Researcher: The target is a YokE-like PH domain-containing protein from Steroidobacteraceae. Its site spans helices and neighbouring loops, and the binder is an antibody Fv.

Target sequence: MSDWPHSVIQAAVLQYIRSHLKQSDWSFTQLGVVHDALARVIQLNPGELCVVSCFIDGQRWYVMTTTRVFGIYRGTRFEFSPLHVRKCIWGDFKQEGRVQIEVAEVQLIGGDKVTLAYEAGFASIAPIYYERFWHTRYPTLPRD

Starting Fv: VH: EVTLKESGPALVKPTQTLTLTCTFSGFSLDSVEISVGWIRQPPGKALEWLANILWIDLKQYNPSLKNRLTISKDTSKNQVVLTMTNMDPVDTATYYCARIDRGPFDVWGQGTMVTVSS VL: DIQMTQSPSSLSASVGDRVTITCLASEDIYLFLAWYQQKPGKAPKLLIYAASRLQSGVPSRFSGSGSGTDYTLTISSLQPEDFATYYCQQEFVYPLTFGGGTKVEIK

Predicted structure:
Amino acid sequence: MSDWPHSVIQAAVLQYIRSHLKQSDWSFTQLGVVHDALARVIQLNPGELCVVSCFIDGQRWYVMTTTRVFGIYRGTRFEFSPLHVRKCIWGDFKQEGRVQIEVAEVQLIGGDKVTLAYEAGFASIAPIYYERFWHTRYPTLPRD
Amino acid sequence: EVTLKESGPALVKPTQTLTLTCTFSGFSLDSVEISVGWIRQPPGKALEWLANILWIDLKQYNPSLKNRLTISKDTSKNQVVLTMTNMDPVDTATYYCARIDRGPFDVWGQGTMVTVSS
Amino acid sequence: DIQMTQSPSSLSASVGDRVTITCLASEDIYLFLAWYQQKPGKAPKLLIYAASRLQSGVPSRFSGSGSGTDYTLTISSLQPEDFATYYCQQEFVYPLTFGGGTKVEIK
């Protein structure tokens, strides 16, 4: 993955995300910690640290860590490395400051696609900028 | 074809409020990864970032000018507006608007020169 | 705030020369660095993004490298049309900040 310790990766990605935020008091999304609703039922690997977590309900949640993204969308479990993301399609957001659930399509290098739900509005900065951090640092496609 | 063009007064008196409009085409500010920002450049000097506005009306301002700047958008008119209060001769500069598409400023307007003078 | 220090502030070189411009960030910016070219009387033009990625339509004689706090723009064989001022810019955190510029003059 990276030559950095997990704590350095976590700090860097969180610094990037937080610099782009106006506020972080959100309904479903948490930074730097595994969401309370998930903390008792998921395990991180040794040394692995959470960067973003989102719990909408038992059928729609994700955790973005220093090494991977994993979760559930409508009964389907997923897990992938942020380094293997080719492109994300985040949808069309027109609401401001209100909680809203949107769906993203994550296109992986190998051609696989993953669907995940996320909290729209200002909270969308968290998963979007998590992906942008890795894509900027490790581009998988030329920018348009 | 993506284009941006700045418009506003060429001359402003000290203490007045400057209003600049960026009119763009070929893209939408409703896209998640698209932003428009304003940058200025005093004659013979370096570039200085002023403000950005994103798809969810998220606004970021240069903190040294934060109390003087307001950025807004009108997506039906393909416009972004920058307002800067209490203009001073040191604010004399060329003002640019530019697009961000998943990174740095990838397309710039031609710029508009604003002179602040009695 | 992250300060960007460019060096040199100006340089003169001959057509065909290899030109190197340095940009130093006051703290790690994790490859979130862009390079712009600005010709007299014109708007800046994006050359390099993500520290090393060439923007579409930019000649391959331009390249970027670096990591951490130290970044470099290189022109492998200087051409007459490369007379311009070059700026680096960090896009890691707000406020977005530019370097002071490097003026490249053709001998």
């Amino acid at each position: 993955m990276s030559d950095w310790p997990h704590s350095v990766i976590q700090a860097a990605v969180l610094q990037y995300i937080r610099s782009h935020l106006k506020q972080s008091d959100w309904s479903f999304t948490q930074l730097g910690v595994v969401h309370d609703a998930l903390a008792r039922v998921i395990q991180l690997n040794p040394g692995e640290l959470c960067v973003v977590s989102c719990f909408i309900d038992g059928q729609r949640w994700y955790v973005m860590t220093t090494t991977r993204v994993f979760g559930i969308y409508r009964g389907t479990r997923f897990e992938f490395s942020p380094l293997h993301v080719r492109k994300c399609i985040w949808g069309d957001f027109k609401q401001e400051g209100r909680v809203q659930i949107e769906v993203a399509e994550v296109q992986l290098i190998g051609g696989d696609k993953v669907t995940l739900a996320y909290e729209a509005g200002f909270a969308s900065i968290a998963p979007i900028y998590y992906e942008r951090f890795w894509h900027t640092r490790y581009p998988t496609l030329p920018r348009d | 074809e993506v284009t941006l063009k700045e418009s506003g007064p060429a001359l402003v008196k000290p203490t007045q409020t400057l209003t600049l409009t960026c009119t763009f085409s070929g893209f939408s500010l409703d896209s998640v990864e698209i932003s428009v920002g304003w940058i200025r450049q005093p004659p013979g000097k370096a570039l200085e970032w002023l403000a950005n506005i994103l798809w969810i009306d998220l606004k970021q301002y240069n903190p040294s000018l934060k109390n003087r700047l307001t950025i807004s958008k009108d997506t039906s008119k393909n416009q972004v507006v920058l307002t800067m209060t209490n203009m001073d001769p040191v604010d004399t500069a060329t003002y640019y608007c530019a697009r961000i598409d998943r990174g740095p400023f990838d397309v710039w307007g031609q710029g508009t020169m604003v002179t602040v003078s009695s | 705030d992250i300060q960007m220090t460019q060096s040199p502030s100006s340089l003169s070189a001959s057509v065909g020369d290899r030109v190197t411009i340095t940009c130093l960030a006051s703290e790690d910016i994790y490859l979130f660095l862009a390079w712009y070219q600005q010709k007299p009387g014109k708007a800046p033009k994006l050359l390099i993004y993500a520290a090393s990625r060439l923007q579409s339509g930019v000649p391959s004689r331009f390249s970027g490298s670096g990591s951490g706090t130290d970044y470099t723009l290189t022109i492998s064989s200087l051409q007459p049309e490369d007379f311009a001022t070059y700026y680096c810019q960090q896009e890691f955190v707000y406020p977005l900040t530019f370097g002071g510029g490097t003026k490249v003059e053709i001998k």

Modeller: All structures and affinity changes here are computed, not measured. Numbering runs sequentially along each chain. HC and LC mark the binder's heavy and light chains, and residues without either label belong to the target. Each mutant is built on and compared with the incumbent, the best design so far.

Researcher: What does HC I56L do in CDR-H2?

Modeller: It is expected to leave affinity about the same, so the starting design stays. Isoleucine rests against target F93 and F122, whereas leucine only grazes F93, K94, S124 and I125. Elsewhere, LC Y30 gains a backbone hydrogen bond to R137, while HC R102 loses its salt bridge with D144 and LC R53 its hydrogen bond to the P139 backbone.

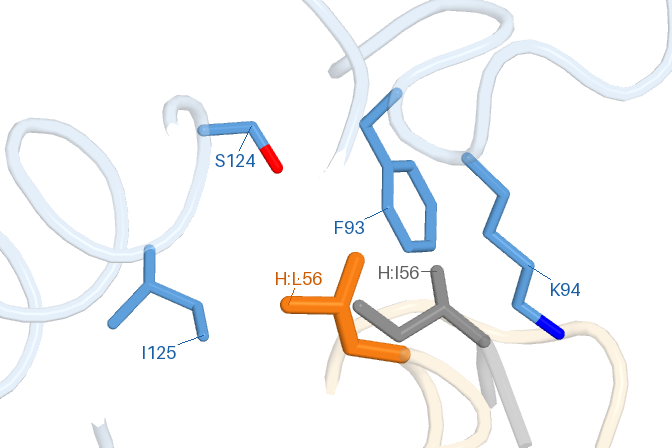
HC I56L, with the old binder laid onto the new pose, shows the old side chain in gray, the new in orange, and target F93, K94, S124 and I125 in blue. Throughout, dashed lines are the polar contacts of just the one model drawn; the description keeps to bonds found in a majority of the models.

Researcher: And LC Y30F, in CDR-L1?

Modeller: This mutation is expected to enhance affinity, and the mutant becomes the incumbent. Both rings lie against target W4, A12 and F133. That patch is nonpolar, so removing the hydroxyl may spare the cost of burying a polar group. The gain comes despite the loss of the same HC R102 salt bridge and LC R53 hydrogen bond.

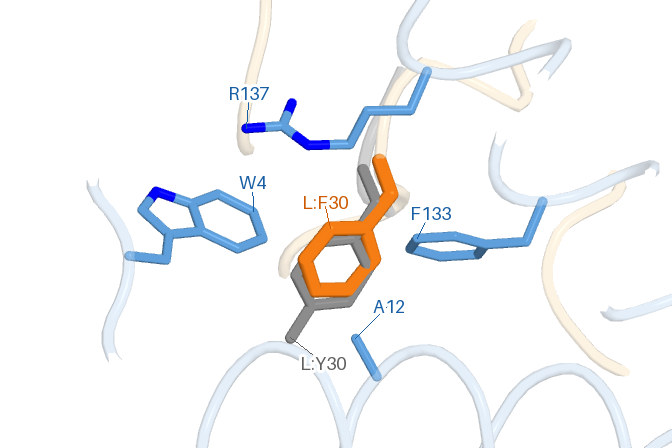
LC Y30F beside target W4, A12, F133 and R137.

Researcher: What about the same exchange in CDR-L3, LC Y94F?

Modeller: Here it is expected to reduce affinity, so it is dropped. Either residue touches target H20 and makes a backbone hydrogen bond to S19, leaving no local explanation. Packing shifts elsewhere: LC F92 leaves F133, HC V32 replaces HC E33 against I128, and HC P104 meets R143.

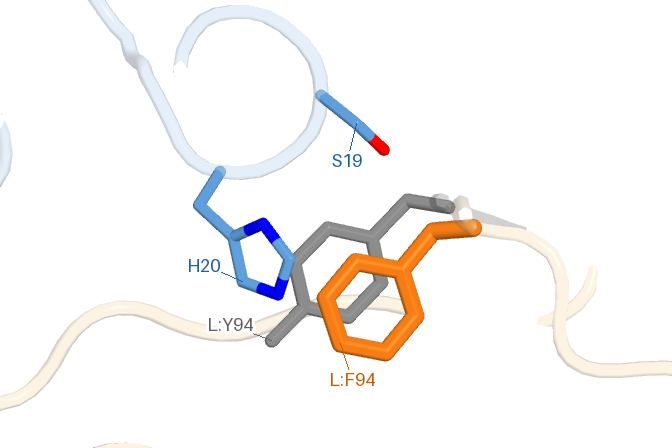
LC Y94F with target S19 and H20.

Researcher: How does HC I56P fare?

Modeller: Proline is expected to reduce affinity sharply. The incumbent's isoleucine nestles among target F93, F122 and I125, but the mutant cannot be placed reliably on the target. Proline restricts the backbone and lacks an amide hydrogen, so it may distort CDR-H2.

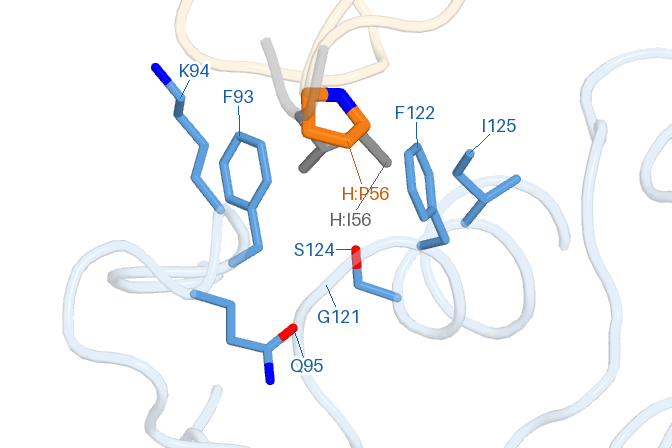
HC I56P near target residues including F93, F122 and I125.

Researcher: And HC I56V?

Modeller: Valine is expected to reduce affinity, so isoleucine stays. One carbon smaller, it keeps target F122 but loses F93 and I125, although HC D30 now meets K94 and HC V32 meets I128. Leucine also loosens the packing without a predicted cost, so hydrophobic bulk may matter more than any particular contact.

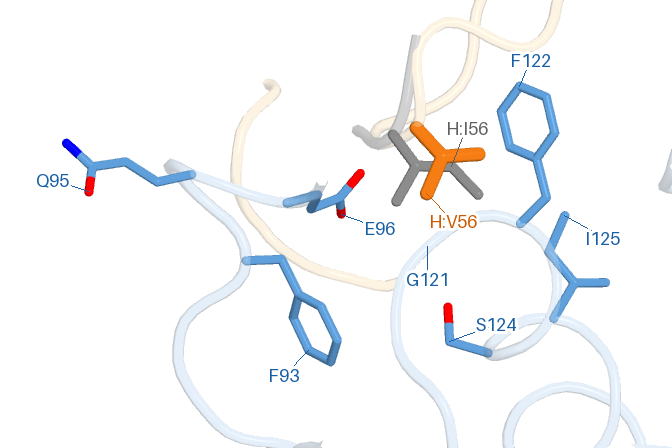
HC I56V with nearby target residues, including F93, F122 and I125.

Researcher: What happens with LC A50T, in CDR-L2?

Modeller: It is expected to reduce affinity and is not kept. Alanine only brushes target T136, while threonine presses against it. HC D30 gains contact with K94, and HC E33 loses I128. The branched side chain may crowd a space better suited to alanine.

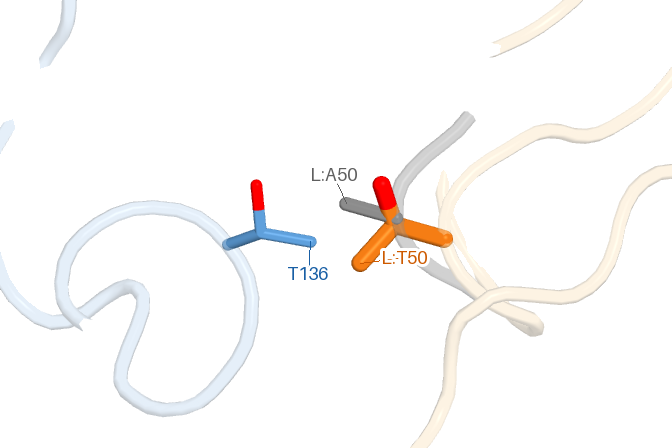
LC A50T next to target T136.

Researcher: What is the prediction for LC V93N?

Modeller: The mutation is expected to reduce affinity greatly. In CDR-L3, valine lies against Q15 and S19 on a target helix, and with asparagine no dependable complex emerges. Those target residues are polar, but their carbon atoms may offer a surface that suits valine better than an amide.

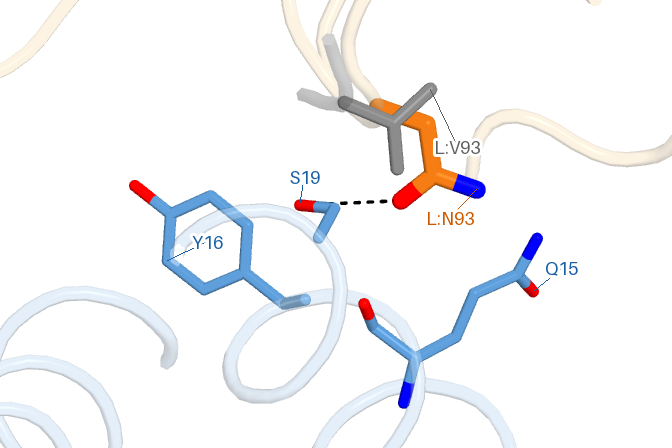
LC V93N alongside target Q15, Y16 and S19.

Researcher: And HC L58K, in CDR-H2?

Modeller: Lysine is expected to reduce affinity by a wide margin. Leucine contacts target K22 and F122, whereas the mutant's placement is uncertain. A plausible cause is that lysine brings a positive charge near K22 while taking a hydrophobic partner from F122.

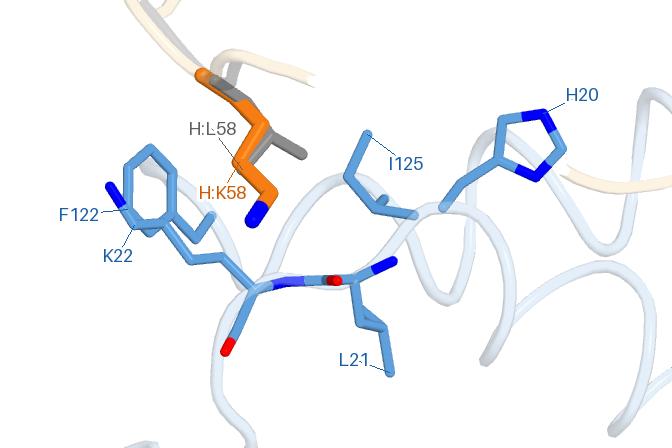
HC L58K laid onto the earlier design's pose, with target H20, L21, K22, F122 and I125.

Researcher: In CDR-H1, what does HC D30S do?

Modeller: It is expected to reduce affinity, so aspartate remains. Aspartate skims target F93, serine has no lasting contact, and HC E33 loses I128. In the starting design this aspartate forms a salt bridge with K94, so its charge may help even without close contact.

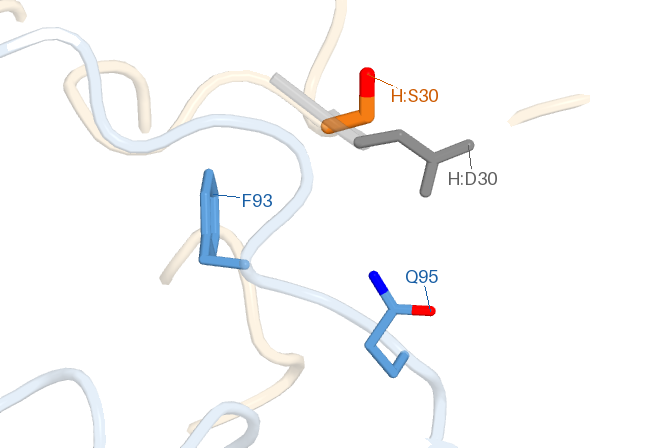
HC D30S near target F93 and Q95.

Researcher: What about its neighbour, with HC L29D?

Modeller: That is expected to reduce affinity severely. Leucine has no consistent contact with the target, and the mutant has no trustworthy pose, so contacts cannot explain it. Leucine may anchor CDR-H1 within the antibody, where a buried charge would be costly.

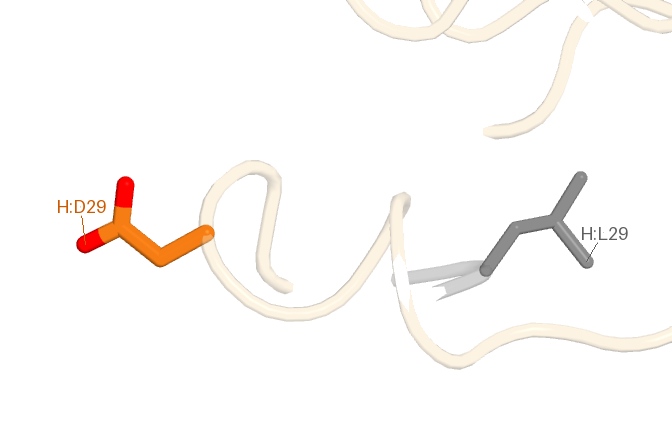
HC L29D laid onto the earlier design's pose, with no target residue close enough to draw.

Researcher: How does LC F32W compare with the incumbent?

Modeller: Tryptophan is expected to reduce affinity markedly. This CDR-L1 phenylalanine fits among target Y16, F133 and T136, and the mutant finds no convincing placement. The larger double ring probably overfills the space.

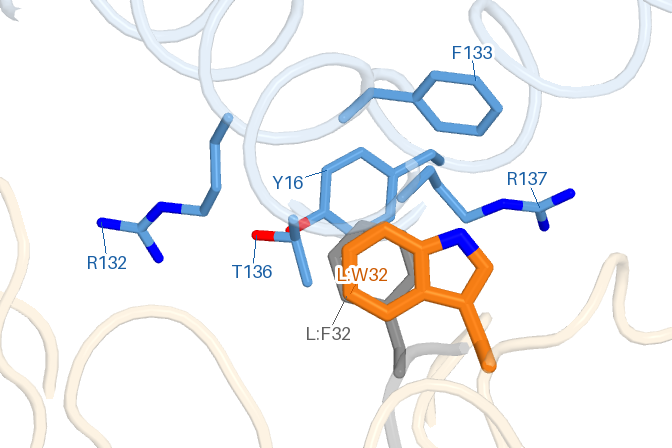
LC F32W among target Y16, R132, F133, T136 and R137.

Researcher: And LC L31G, in the same loop?

Modeller: Affinity is expected to hold roughly steady, and the incumbent stands. Leucine leans on target R137, which glycine hardly reaches. Among other shifts, LC F30 and LC F92 lose F133, while HC V32 gains contact with I128 and a backbone hydrogen bond to R132. The gains and losses may cancel.

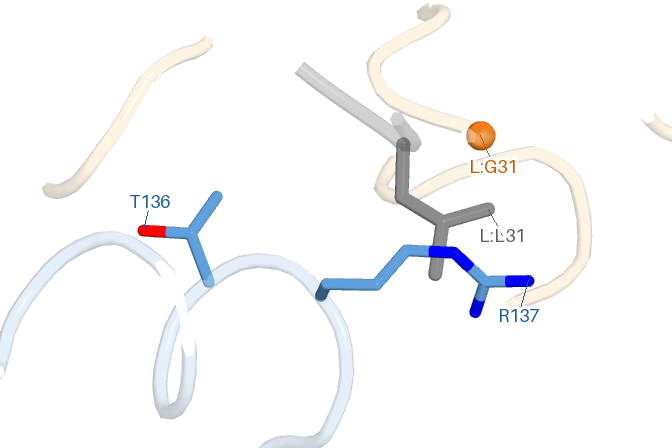
LC L31G beside target T136 and R137.

Researcher: What does LC F92V do in CDR-L3?

Modeller: It is expected to reduce affinity steeply. Phenylalanine spans target Q15, Y16 and F133, while the mutant yields no reliable interface. Valine is probably too short to bridge those residues.

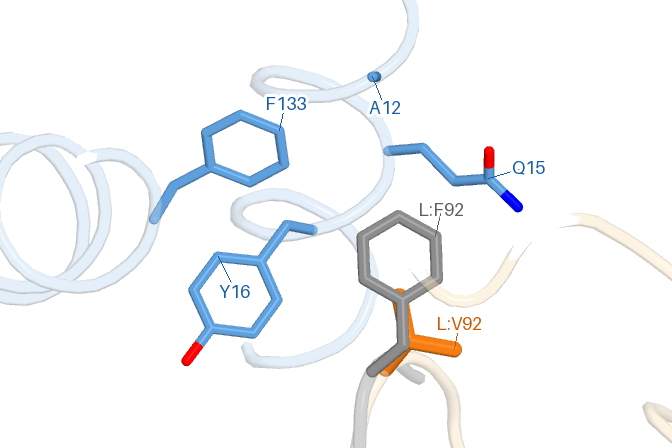
LC F92V laid onto the earlier design's pose, with target A12, Q15, Y16 and F133.

Researcher: And a larger side chain there, LC F92W?

Modeller: That too is expected to reduce affinity greatly, so phenylalanine stays. The model is too uncertain to say what replaces the contacts with target Q15, Y16 and F133. Taken with valine, this suggests a space closely matched to a single ring.

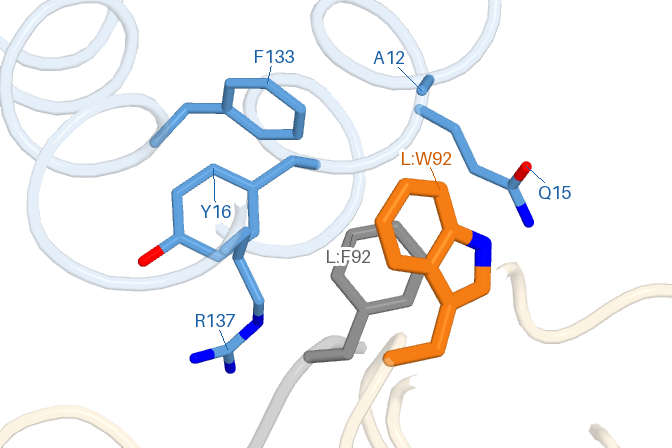
LC F92W with target A12, Q15, Y16, F133 and R137.

Researcher: What comes of HC S35G, in CDR-H1?

Modeller: Glycine is expected to enhance affinity, and it joins LC Y30F in the incumbent. Neither serine nor glycine keeps contact with the target, but HC Q60 gains a hydrogen bond to the backbone of H20. The effect looks indirect: removing the side chain may let neighbouring loops settle differently.

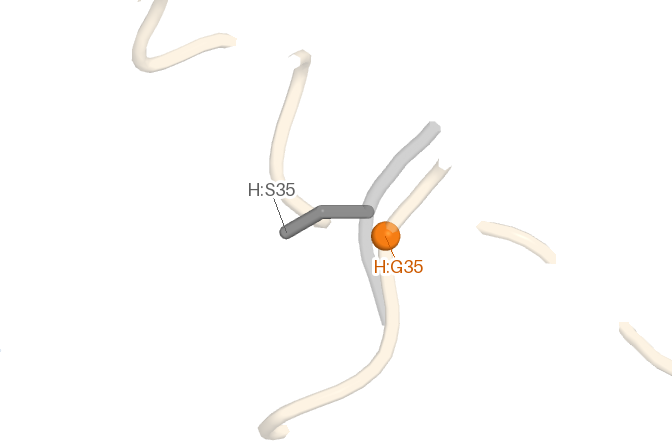
HC S35G, with no target residue near enough to show.

Researcher: And HC P104E, in CDR-H3?

Modeller: Expected affinity is essentially unchanged, so proline is retained. Proline has no persistent target contact, whereas glutamate forms a salt bridge with R143. The cost of stripping water from the charges may offset their attraction.

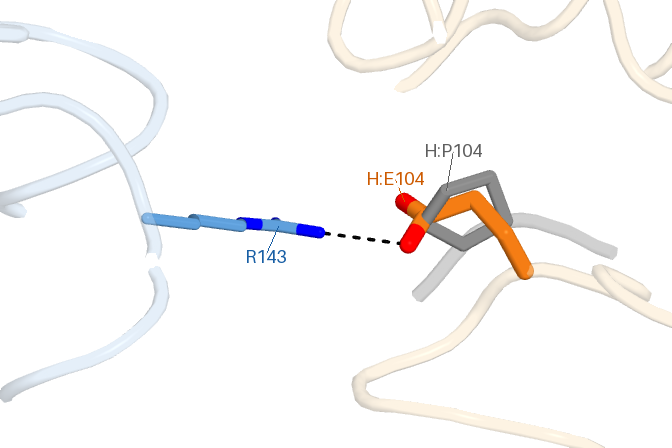
HC P104E next to target R143.

Researcher: What does LC Y94L do?

Modeller: It is expected to enhance affinity and is carried forward. Leucine preserves tyrosine's backbone hydrogen bond to target S19 and its contact with H20, and also packs against S19. Since phenylalanine fares worse than tyrosine, leucine's branched shape is a likelier cause than loss of the hydroxyl.

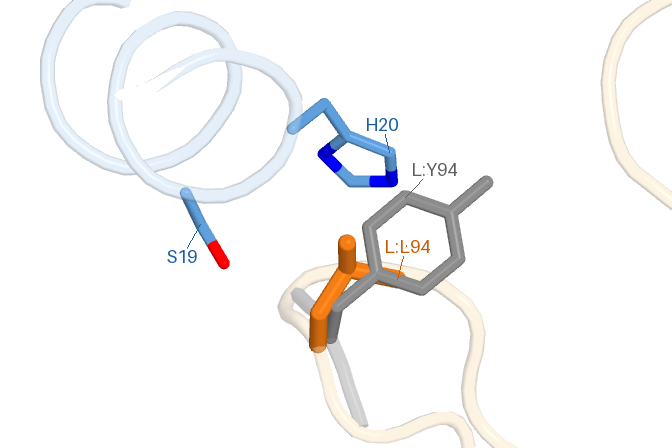
LC Y94L with target S19 and H20.

Researcher: Which design is best overall?

Modeller: The one combining LC Y30F, HC S35G and LC Y94L. Together they are expected to enhance affinity greatly over the start, and the interface is predicted with confidence.

Final Fv: VH: EVTLKESGPALVKPTQTLTLTCTFSGFSLDSVEIGVGWIRQPPGKALEWLANILWIDLKQYNPSLKNRLTISKDTSKNQVVLTMTNMDPVDTATYYCARIDRGPFDVWGQGTMVTVSS VL: DIQMTQSPSSLSASVGDRVTITCLASEDIFLFLAWYQQKPGKAPKLLIYAASRLQSGVPSRFSGSGSGTDYTLTISSLQPEDFATYYCQQEFVLPLTFGGGTKVEIK

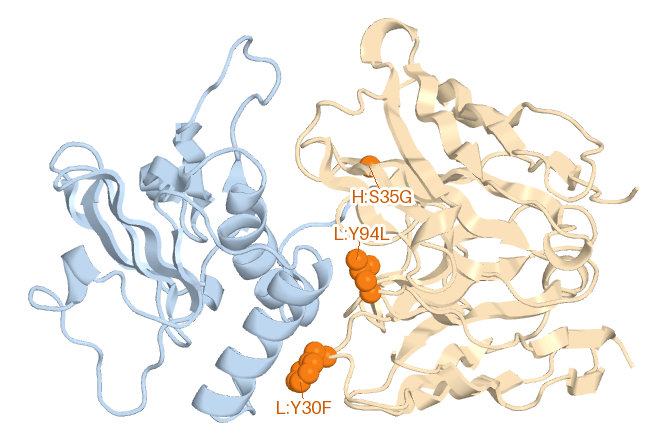
The whole final complex, with the target pale blue, the binder pale orange and the side chains that differ from the start as orange spheres.

Researcher: So what does this target want from a binder?

Modeller: The predictions favor nonpolar side chains of closely matched size. On the light chain, that means phenylalanine at LC 30, LC 32 and LC 92, covering the patch around target W4, A12, Y16 and F133. Valine at LC 93 and leucine at LC 94 follow the helix along Q15, S19 and H20.

On the heavy chain, HC I56 and HC L58 supply aliphatic bulk around target F122 and I125. HC V32 and HC W55 cover F93, and HC E33 pairs with R132, though no mutant tests those positions. The predictions also favor aspartate at HC 30 near K94, glycine at HC 35 and alanine at LC 50.

They argue against tryptophan at LC 32 or LC 92, valine at LC 92 or HC 56, proline at HC 56, asparagine at LC 93, lysine at HC 58 and aspartate at HC 29. An added salt bridge from HC 104 to target R143 brings no predicted gain, so hydrophobic fit comes first.